# Substitutions in a nanobody designed against Alsobacter nitrate reductase

The starting design is a 125-residue nanobody (VHH) directed at nitrate reductase from Alsobacter. The target sequence may represent a single domain of that protein.

Target: MLDRFRAPRPDPEDVARVKAWAAGALGLGEDDQITVNEIACTDPACPGLETVILVMRAGEKTRAVKIAGSLVALTRPLVEKAVQEQCS

Starting design: DVQLVESGGGLVNPGGSLRLSCAASGRTISNYLMGWFRQAPGKEREFVVAILPDGFTYDAVSLEGRFTISRDNAKNTVYLQINSLRPEDTAVYYCASVRLSRLSGIIDDDSFDYWGQGTLVTVSS

Computed backbone of the complex, before any changes:
């Protein structure tokens, strides 16, 4: 029997927490958008999952920020550092 | 490795609606950022709308939400629904894709690895 379960989507609370940390560190306003995706890592040194954050500032091109690790493993300092360094 | 084929373009009246299709082959699109771009005569190619693997979508703000992207994973296809068509929407529409793992920094049209040949939408004036 084919299992209809797919890999679970990330916990909405984990997604919301990472969005809040990133948005706060970048000073994003209400016209800006941010998304968080957990994906399989292609880098041999990666632990199997990575997080990709897309930052969409109004009037600017979208930027991608990559952080090694799953959403549950991310910390506030790690997220803040990554977005500030990669969105400079 | 990924081939994209757009279809559904044509001549439409102002105020009408049109649905474009982008069939992907070679690989499933489950880990790809899929997007639509357009190029009007004499203008640079511009971003229209994109969809992430988790289903989140975002669009160019100037298009006032008239452009909606969706995905059918069973058919490995993305769609562009264009509503309230205006003459300035006349353009060649391109489907484009890039694996999320390939993204870094600023995302623009040269960030996308795979492109279709485009489908022409003409809105009568």
């Amino acid at each position: 029997m084919l299992d209809r379960f797919r890999a679970p989507r990330p916990d909405p609370e984990d997604v919301a927490r990472v969005k809040a940390w990133a948005a706060g560190a970048l000073g994003l306003g209400e016209d800006d958008q941010i998304t968080v995706n957990e994906i399989a890592c292609t880098d041999p040194a990666c632990p199997g999952l990575e997080t990709v954050i897309l930052v969409m500032r109004a009037g600017e091109k979208t930027r991608a920020v990559k952080i090694a690790g799953s959403l549950v493993a991310l910390t506030r300092p790690l997220v803040e550092k990554a977005v500030q360094e990669q969105c400079s | 490795d990924v081939q994209l084929v757009e279809s559904g373009g044509g001549l439409v009246n102002p105020g009408g609606s049109l649905r474009l299709s982008c069939a992907a082959s070679g690989r499933t699109i489950s880990n790809y950022l899929m997007g639509w771009f357009r190029q009007a005569p004499g203008k640079e190619r511009e971003f229209v709308v994109a969809i992430l693997p988790d289903g989140f979508t975002y669009d160019a703000v100037s298009l006032e939400g008239r452009f909606t992207i969706s995905r059918d994973n069973a058919k490995n296809t993305v769609y562009l629904q264009i509503n309230s068509l205006r003459p300035e929407d006349t353009a060649v529409y391109y489907c484009a894709s890039v694996r999320l793992s390939r993204l870094s920094g600023i995302i623009d049209d040269d960030s996308f690895d795979y492109w279709g040949q485009g489908t022409l939408v003409t809105v009568s004036s």

Residues are numbered sequentially along each chain, not by an antibody scheme. All structures and binding outcomes here come from computation, and none has been measured.

The nanobody sits mainly against the target's strands and an adjoining loop. In CDR2, L52 rests on target L54, F56 on target T35 and M56, and Y58 on target M56 and T62. In CDR3, L100 lies against target N37 and I39, and S101 makes a backbone hydrogen bond to target K66.

Further along CDR3, G105 and I107 pair backbone to backbone with target A64 and T62, much as neighbouring strands do in a sheet. Binder I106 leans on target K61 and R63, and binder D108 forms a salt bridge with that same lysine.

Each step is compared with the parent sequence, meaning the best design up to that point.

## 1. L100W

For the L100W variant, we'd expect binding to be stronger than the starting design's. The leucine in CDR3 touches target N37 and I39. Tryptophan gives up N37, keeps I39 and reaches target C41, V52 and K66, with a hydrogen bond to target E50 and a backbone hydrogen bond to K66. The indole probably suits this spot because it offers both a broad nonpolar face and an NH donor.

The pose shifts as well. Binder L52 moves from target L54 to I39, binder P53 joins it there, and binder N31 meets target D43. Binder Y58 leaves target M56, and binder S101 loses its bond to K66. L100W is carried forward.

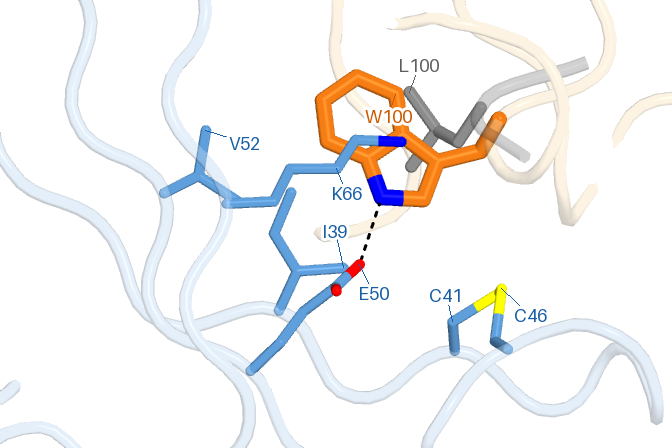
L100W with target I39, C41, E50, V52 and K66, the old binder laid onto the new pose, showing the old side chain in gray, the new one in orange and target residues in blue. Only one of the repeated predictions is pictured each time, with dashes for its possible hydrogen bonds; the discussion ignores those that don't recur across predictions.

## 2. L52Y

Engineered into the parent sequence, L52Y is predicted to loosen binding sharply. This CDR2 leucine rests on target I39, but the tyrosine variant cannot be placed reliably, so there are no new contacts to compare. A longer, rigid ring with a polar tip may not fit where the leucine does. L52 stays.

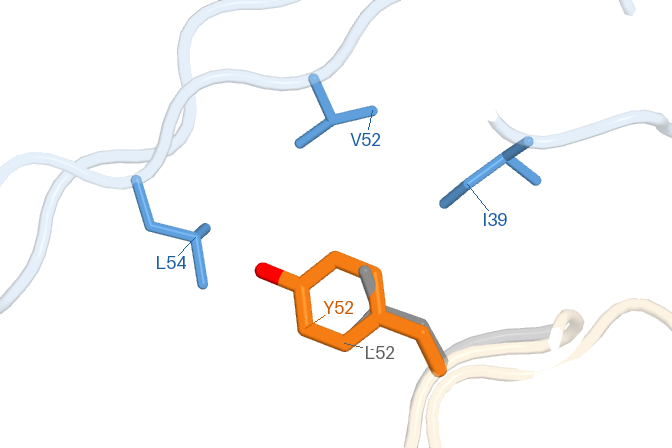
L52Y beside target I39, V52 and L54.

## 3. I106S and D108Y

Computationally, the binder carrying I106S and D108Y compares very unfavorably with the parent sequence. Both positions are in CDR3. Isoleucine 106 lies along target K61 and R63, whereas serine touches only R63. Tyrosine 108 still contacts target K61 but cannot form the aspartate's salt bridge. The pose shifts, and binder N31 loses target D43.

Less nonpolar contact and the missing charge pair could both matter near these basic residues, though their shares cannot be separated. Neither substitution is kept.

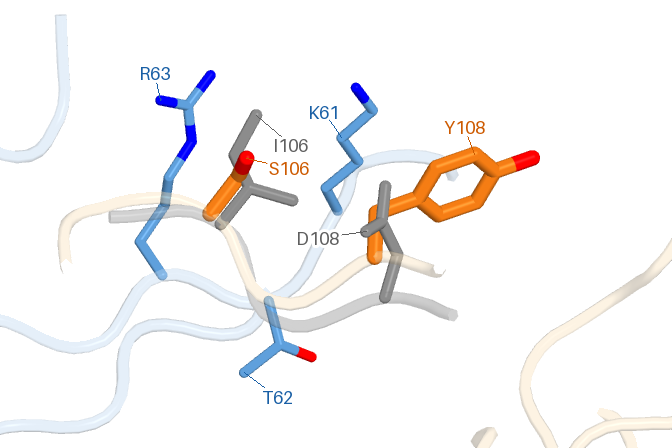
I106S and D108Y with target K61, T62 and R63.

## 4. R99Q

As I read the prediction, R99Q is a loss for binding. In the parent sequence, this CDR3 arginine forms a salt bridge with D43 in the target's loop. The shorter, neutral glutamine finds no lasting partner.

Binder N31 also loses target D43, binder W100 loses target C41, and binder S101 loses target A45. The charge pair therefore seems to help hold the loop against several binder residues. R99 stays.

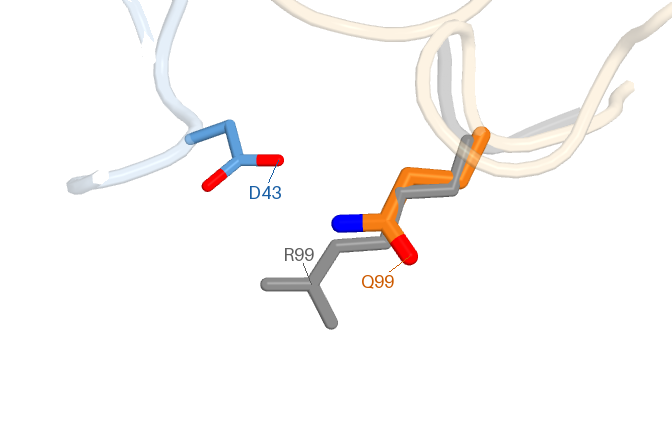
R99Q with target D43.

## 5. I107L

For the I107L variant, we'd expect binding to be weaker than the parent sequence's. Both CDR3 residues make the backbone hydrogen bond with target T62 and touch target A64, and leucine even adds packing against T62. The contacts do not explain the loss. One possibility is that β-branched isoleucine better favors the extended backbone needed for strand pairing. I107 stays.

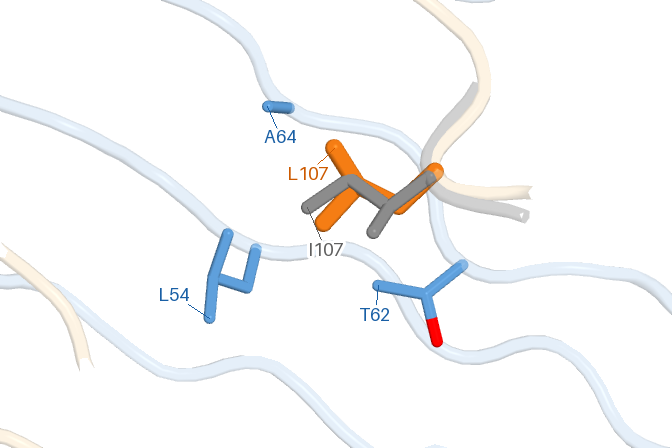
I107L among target L54, T62 and A64.

## 6. N31R and Y58N

Introduced together, N31R and Y58N are predicted to loosen binding to the target. In CDR1, N31 touches target C41 and D43 and hydrogen-bonds to target T42, while arginine only rests against T42. In CDR2, asparagine 58 keeps the tyrosine's contacts with target L54 and T62 and adds a hydrogen bond to T62.

Elsewhere, binder L52 and P53 come away from target I39, and binder F56 from target T35. The new bond apparently does not make up for the lost contacts, but either substitution could be responsible. Both are dropped.

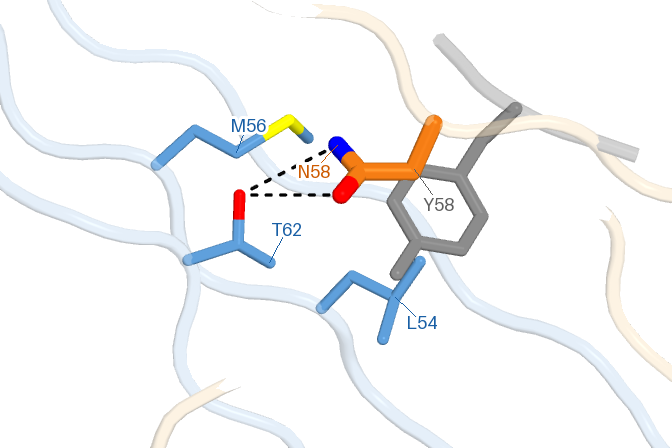
Y58N with target L54, M56 and T62.

## 7. S101Y

In the model, the binder carrying S101Y binds comparably to the parent sequence. This CDR3 serine touches target A45, and tyrosine touches both A45 and D43. The loop seems to have room for a ring here without rewarding the extra contact. S101 stays.

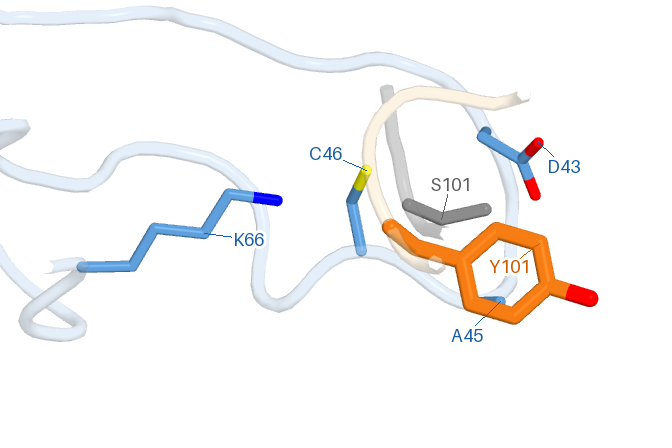
S101Y near target D43, A45, C46 and K66.

## 8. F56S

Going by the prediction, F56S is a non-event for binding. The CDR2 phenylalanine covers target T35, N37 and L54. Serine gives up that packing and hydrogen-bonds to N37 instead. On this partly polar patch, the bond may roughly compensate for the ring. F56 stays.

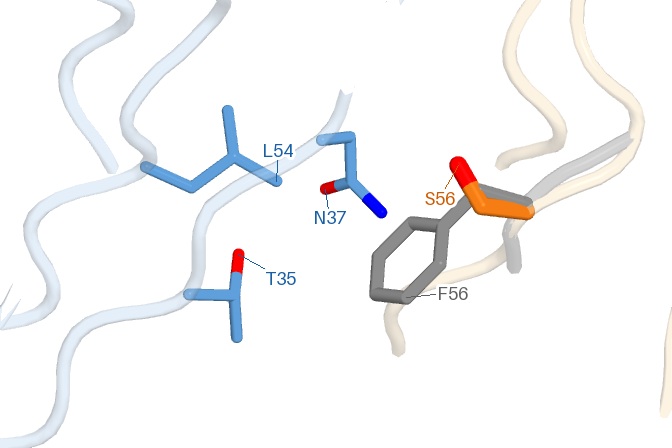
F56S with target T35, N37 and L54.

## 9. D54N

For the D54N variant, we'd expect binding to be stronger than the parent sequence's. The CDR2 aspartate only rests against target I39. Asparagine keeps that contact and adds hydrogen bonds to target N37 and the backbone of target E38. Binder L52 also regains target L54.

The two side chains are nearly the same size, but the amide can donate hydrogen bonds and brings no negative charge close to the target's glutamate. Either feature may help. D54N joins L100W in the parent sequence.

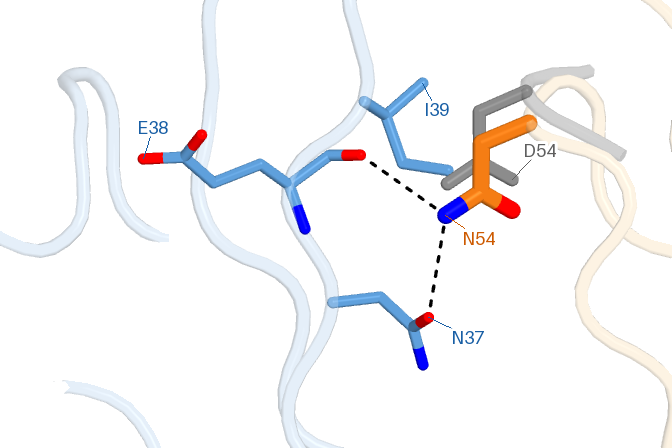
D54N with target N37, E38 and I39.

## 10. I107Q

Placed in the parent sequence, I107Q is predicted to loosen binding greatly. Isoleucine pairs its backbone with target T62 and touches target A64, whereas glutamine holds no consistent contact. Binder I106 loses target K61, binder N31 loses target C41, and binder N54 loses its bond to target N37.

Glutamine has the same backbone groups, so the side chain presumably helps position this stretch of CDR3. Along with the leucine result, this suggests that both shape and nonpolar character count. I107 stays.

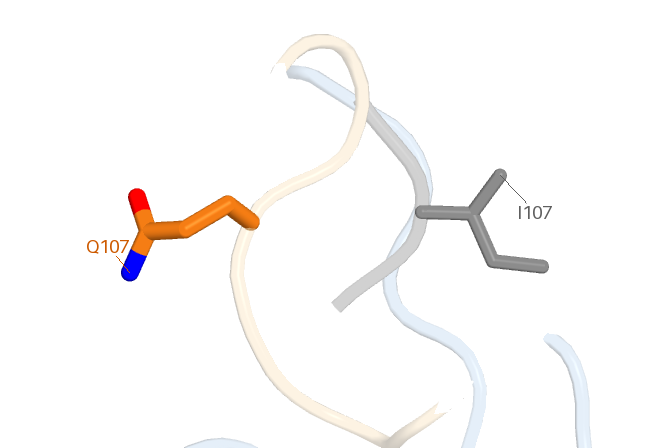
I107Q, with the old binder laid onto the new pose and no target residue close enough to be drawn.

## 11. N54R and L103D

Computationally, the binder carrying N54R and L103D fares far worse than the parent sequence. In the parent, N54 hydrogen-bonds to target N37 and E38, and L103 in CDR3 makes a backbone hydrogen bond to target K66. The model finds no dependable placement for the variant.

Arginine may be too long for the asparagine's site, or aspartate may disturb CDR3. This step cannot tell those possibilities apart, and neither substitution is kept.

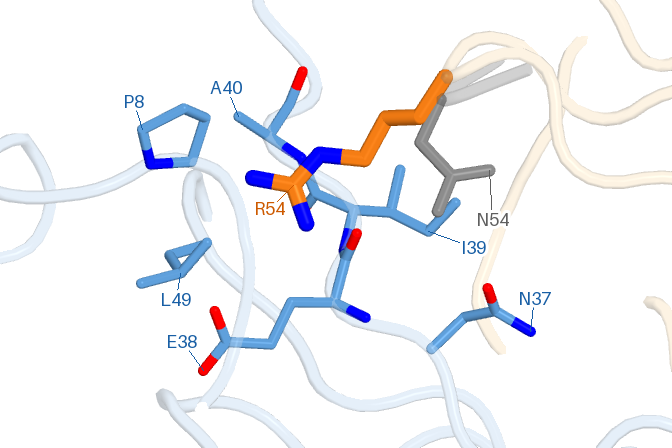
N54R, with the variant laid onto the earlier design's pose, near target N37, E38, I39 and A40.

## 12. N54F and R99G

The way I see the prediction, N54F with R99G is a large loss for binding. Phenylalanine lies against target N37, E38 and I39 but makes none of the asparagine's hydrogen bonds. Glycine removes the arginine's salt bridge to target D43 and makes no stable contact. Binder N31 loses target C41, and binder P53 loses target I39.

The earlier R99Q result makes the missing salt bridge a likely contributor, though the ring's share is unknown. Both substitutions are dropped.

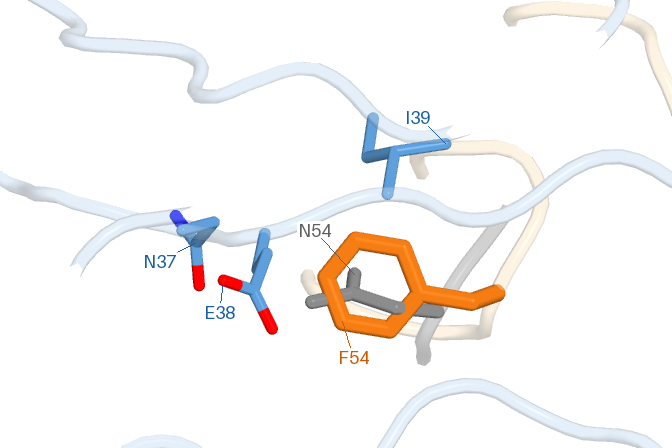
N54F against target N37, E38 and I39.

## 13. F56Y

For the F56Y variant, we'd expect binding to be on par with the parent sequence's. Tyrosine covers target T35, N37 and L54 just as phenylalanine does, and its hydroxyl gains no bond. With serine also tolerated, this position appears permissive. F56 stays.

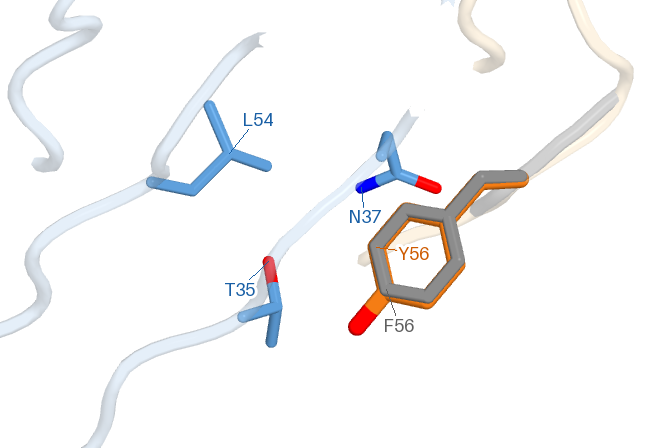
F56Y with target T35, N37 and L54.

## 14. W100F

Engineered into the parent sequence, W100F is predicted to loosen binding. Phenylalanine keeps target I39, V52 and K66, including the backbone hydrogen bond, but loses target C41 and the bond to target E50. Binder N31 also leaves target C41 and D43.

Binder L52 gains contact with target N37, and binder S101 touches and hydrogen-bonds to target D43, apparently without making up the difference. Since leucine also does less well here, the indole's reach and NH donor probably matter beyond simple hydrophobicity. W100 stays.

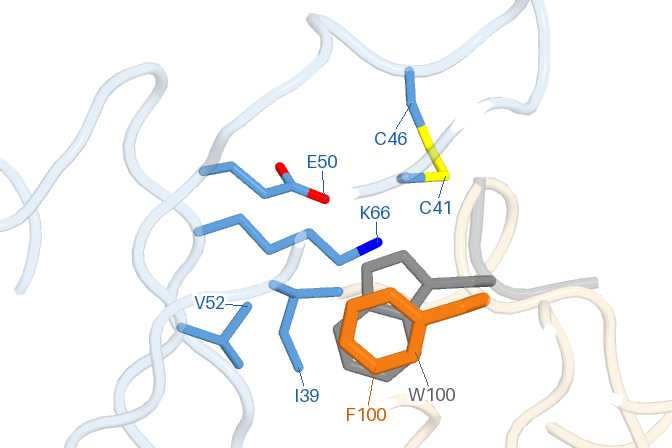
W100F among target I39, C41, E50, V52 and K66.

## 15. Y58F and G105T

Computationally, the binder carrying Y58F and G105T compares favorably with the parent sequence. Phenylalanine 58 keeps the tyrosine's contacts with target L54 and T62, so the hydroxyl appears dispensable. Threonine 105 keeps the glycine's backbone pairing with target A64, adds packing against target R63 and Q86, and hydrogen-bonds to Q86, which lies in a helix.

Binder L52 trades target L54 for N37, and binder I107 loses target A64. Threonine's strand preference and new contacts offer a plausible explanation, but neither substitution is tested alone. Both are carried forward.

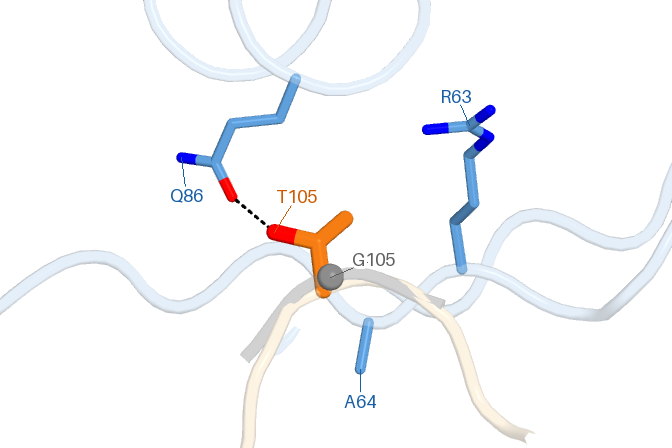
G105T with target R63, A64 and Q86.

## 16. N54F and S101A

On my reading of the model, N54F with S101A is a major loss for binding. Phenylalanine now touches only target A40, giving up the asparagine's hydrogen bonds and its contact with target I39. Alanine rests on target A45, as serine does.

Binder L103 gains packing against target K66, but binder N31 loses target C41, binder P53 loses target I39, and binder T105 loses its bond to target Q86. Position 54 is the likelier cause, as position 101 tolerates tyrosine, though this remains an inference. Neither substitution is kept.

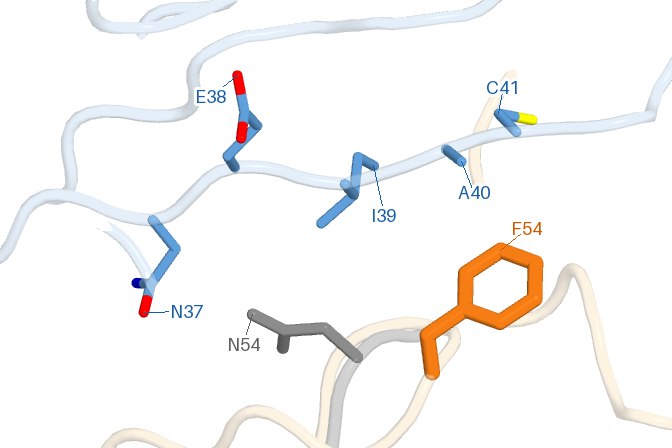
N54F near target N37, E38, I39, A40 and C41.

## 17. N54S and I106L

For the variant with N54S and I106L, we'd expect binding to be weaker than the parent sequence's. Serine only grazes target N37, E38 and I39, and may be too short to make the asparagine's hydrogen bonds. Leucine keeps the isoleucine's contacts with target K61 and R63. The visible change is at position 54, but a cost from the leucine cannot be excluded. Both are dropped.

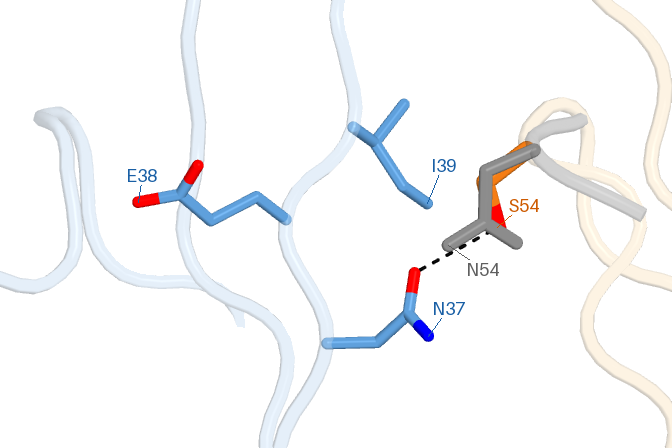
N54S with target N37, E38 and I39.

## 18. I106T and D109E

Engineered into the parent sequence, I106T and D109E are predicted to preserve binding. Threonine, β-branched like isoleucine, still lies along target K61 and R63 and adds a hydrogen bond to R63. That bond may offset its smaller nonpolar surface. Neither aspartate nor glutamate at CDR3 position 109 keeps in touch with the target. The parent sequence is unchanged.

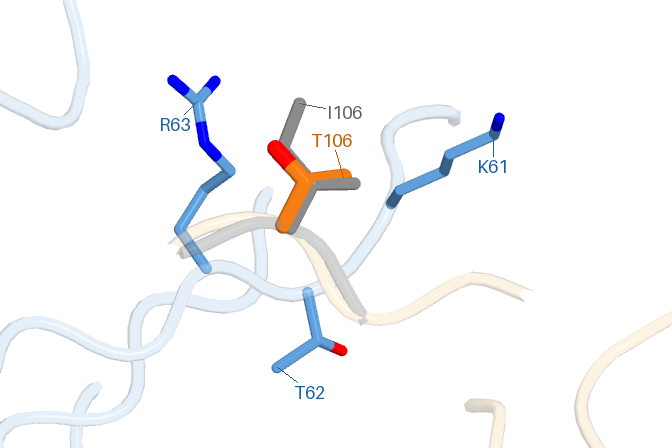
I106T with target K61, T62 and R63.

## The best design and what the target favors

The best design comes from step 15 and carries D54N, Y58F, L100W and G105T. It is predicted to bind far better than the starting design, and its interface is modelled with confidence.

Final design: DVQLVESGGGLVNPGGSLRLSCAASGRTISNYLMGWFRQAPGKEREFVVAILPNGFTFDAVSLEGRFTISRDNAKNTVYLQINSLRPEDTAVYYCASVRWSRLSTIIDDDSFDYWGQGTLVTVSS

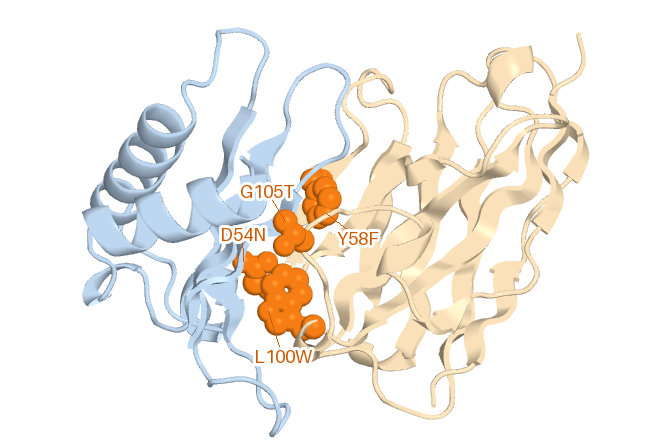
The whole final complex, with the target in pale blue, the binder in pale orange and the side chains that differ from the start as orange spheres.

In CDR3, the predictions favor tryptophan at 100, spanning target I39, C41, V52 and K66 and bonding to target E50. They also favor arginine at 99, opposite target D43, although that salt bridge is not among the final model's steady contacts. Backbone pairing with target A64 and T62 is best served by isoleucine at 107 and, in combination with binder F58, threonine at 105. Aspartate at 108 complements target K61, but is only tested as part of a pair.

In CDR2, the predictions favor leucine at 52, against target I39, and a neutral amide at 54 that bonds to target N37 and the E38 backbone. In CDR1, N31 holds the target's loop at C41 and T42. Binder positions 56 and 101 look permissive, and threonine at 106 with glutamate at 109 is tolerated.

The predictions argue against tyrosine at binder position 52, losing the charge at 99, a smaller side chain at 100, and leucine or glutamine at 107. Every variant that replaces binder N54 also does worse, though each carries a second substitution. Added contacts alone do not ensure a predicted gain, and the favored changes fit the local shape while meeting the target's hydrogen-bonding groups.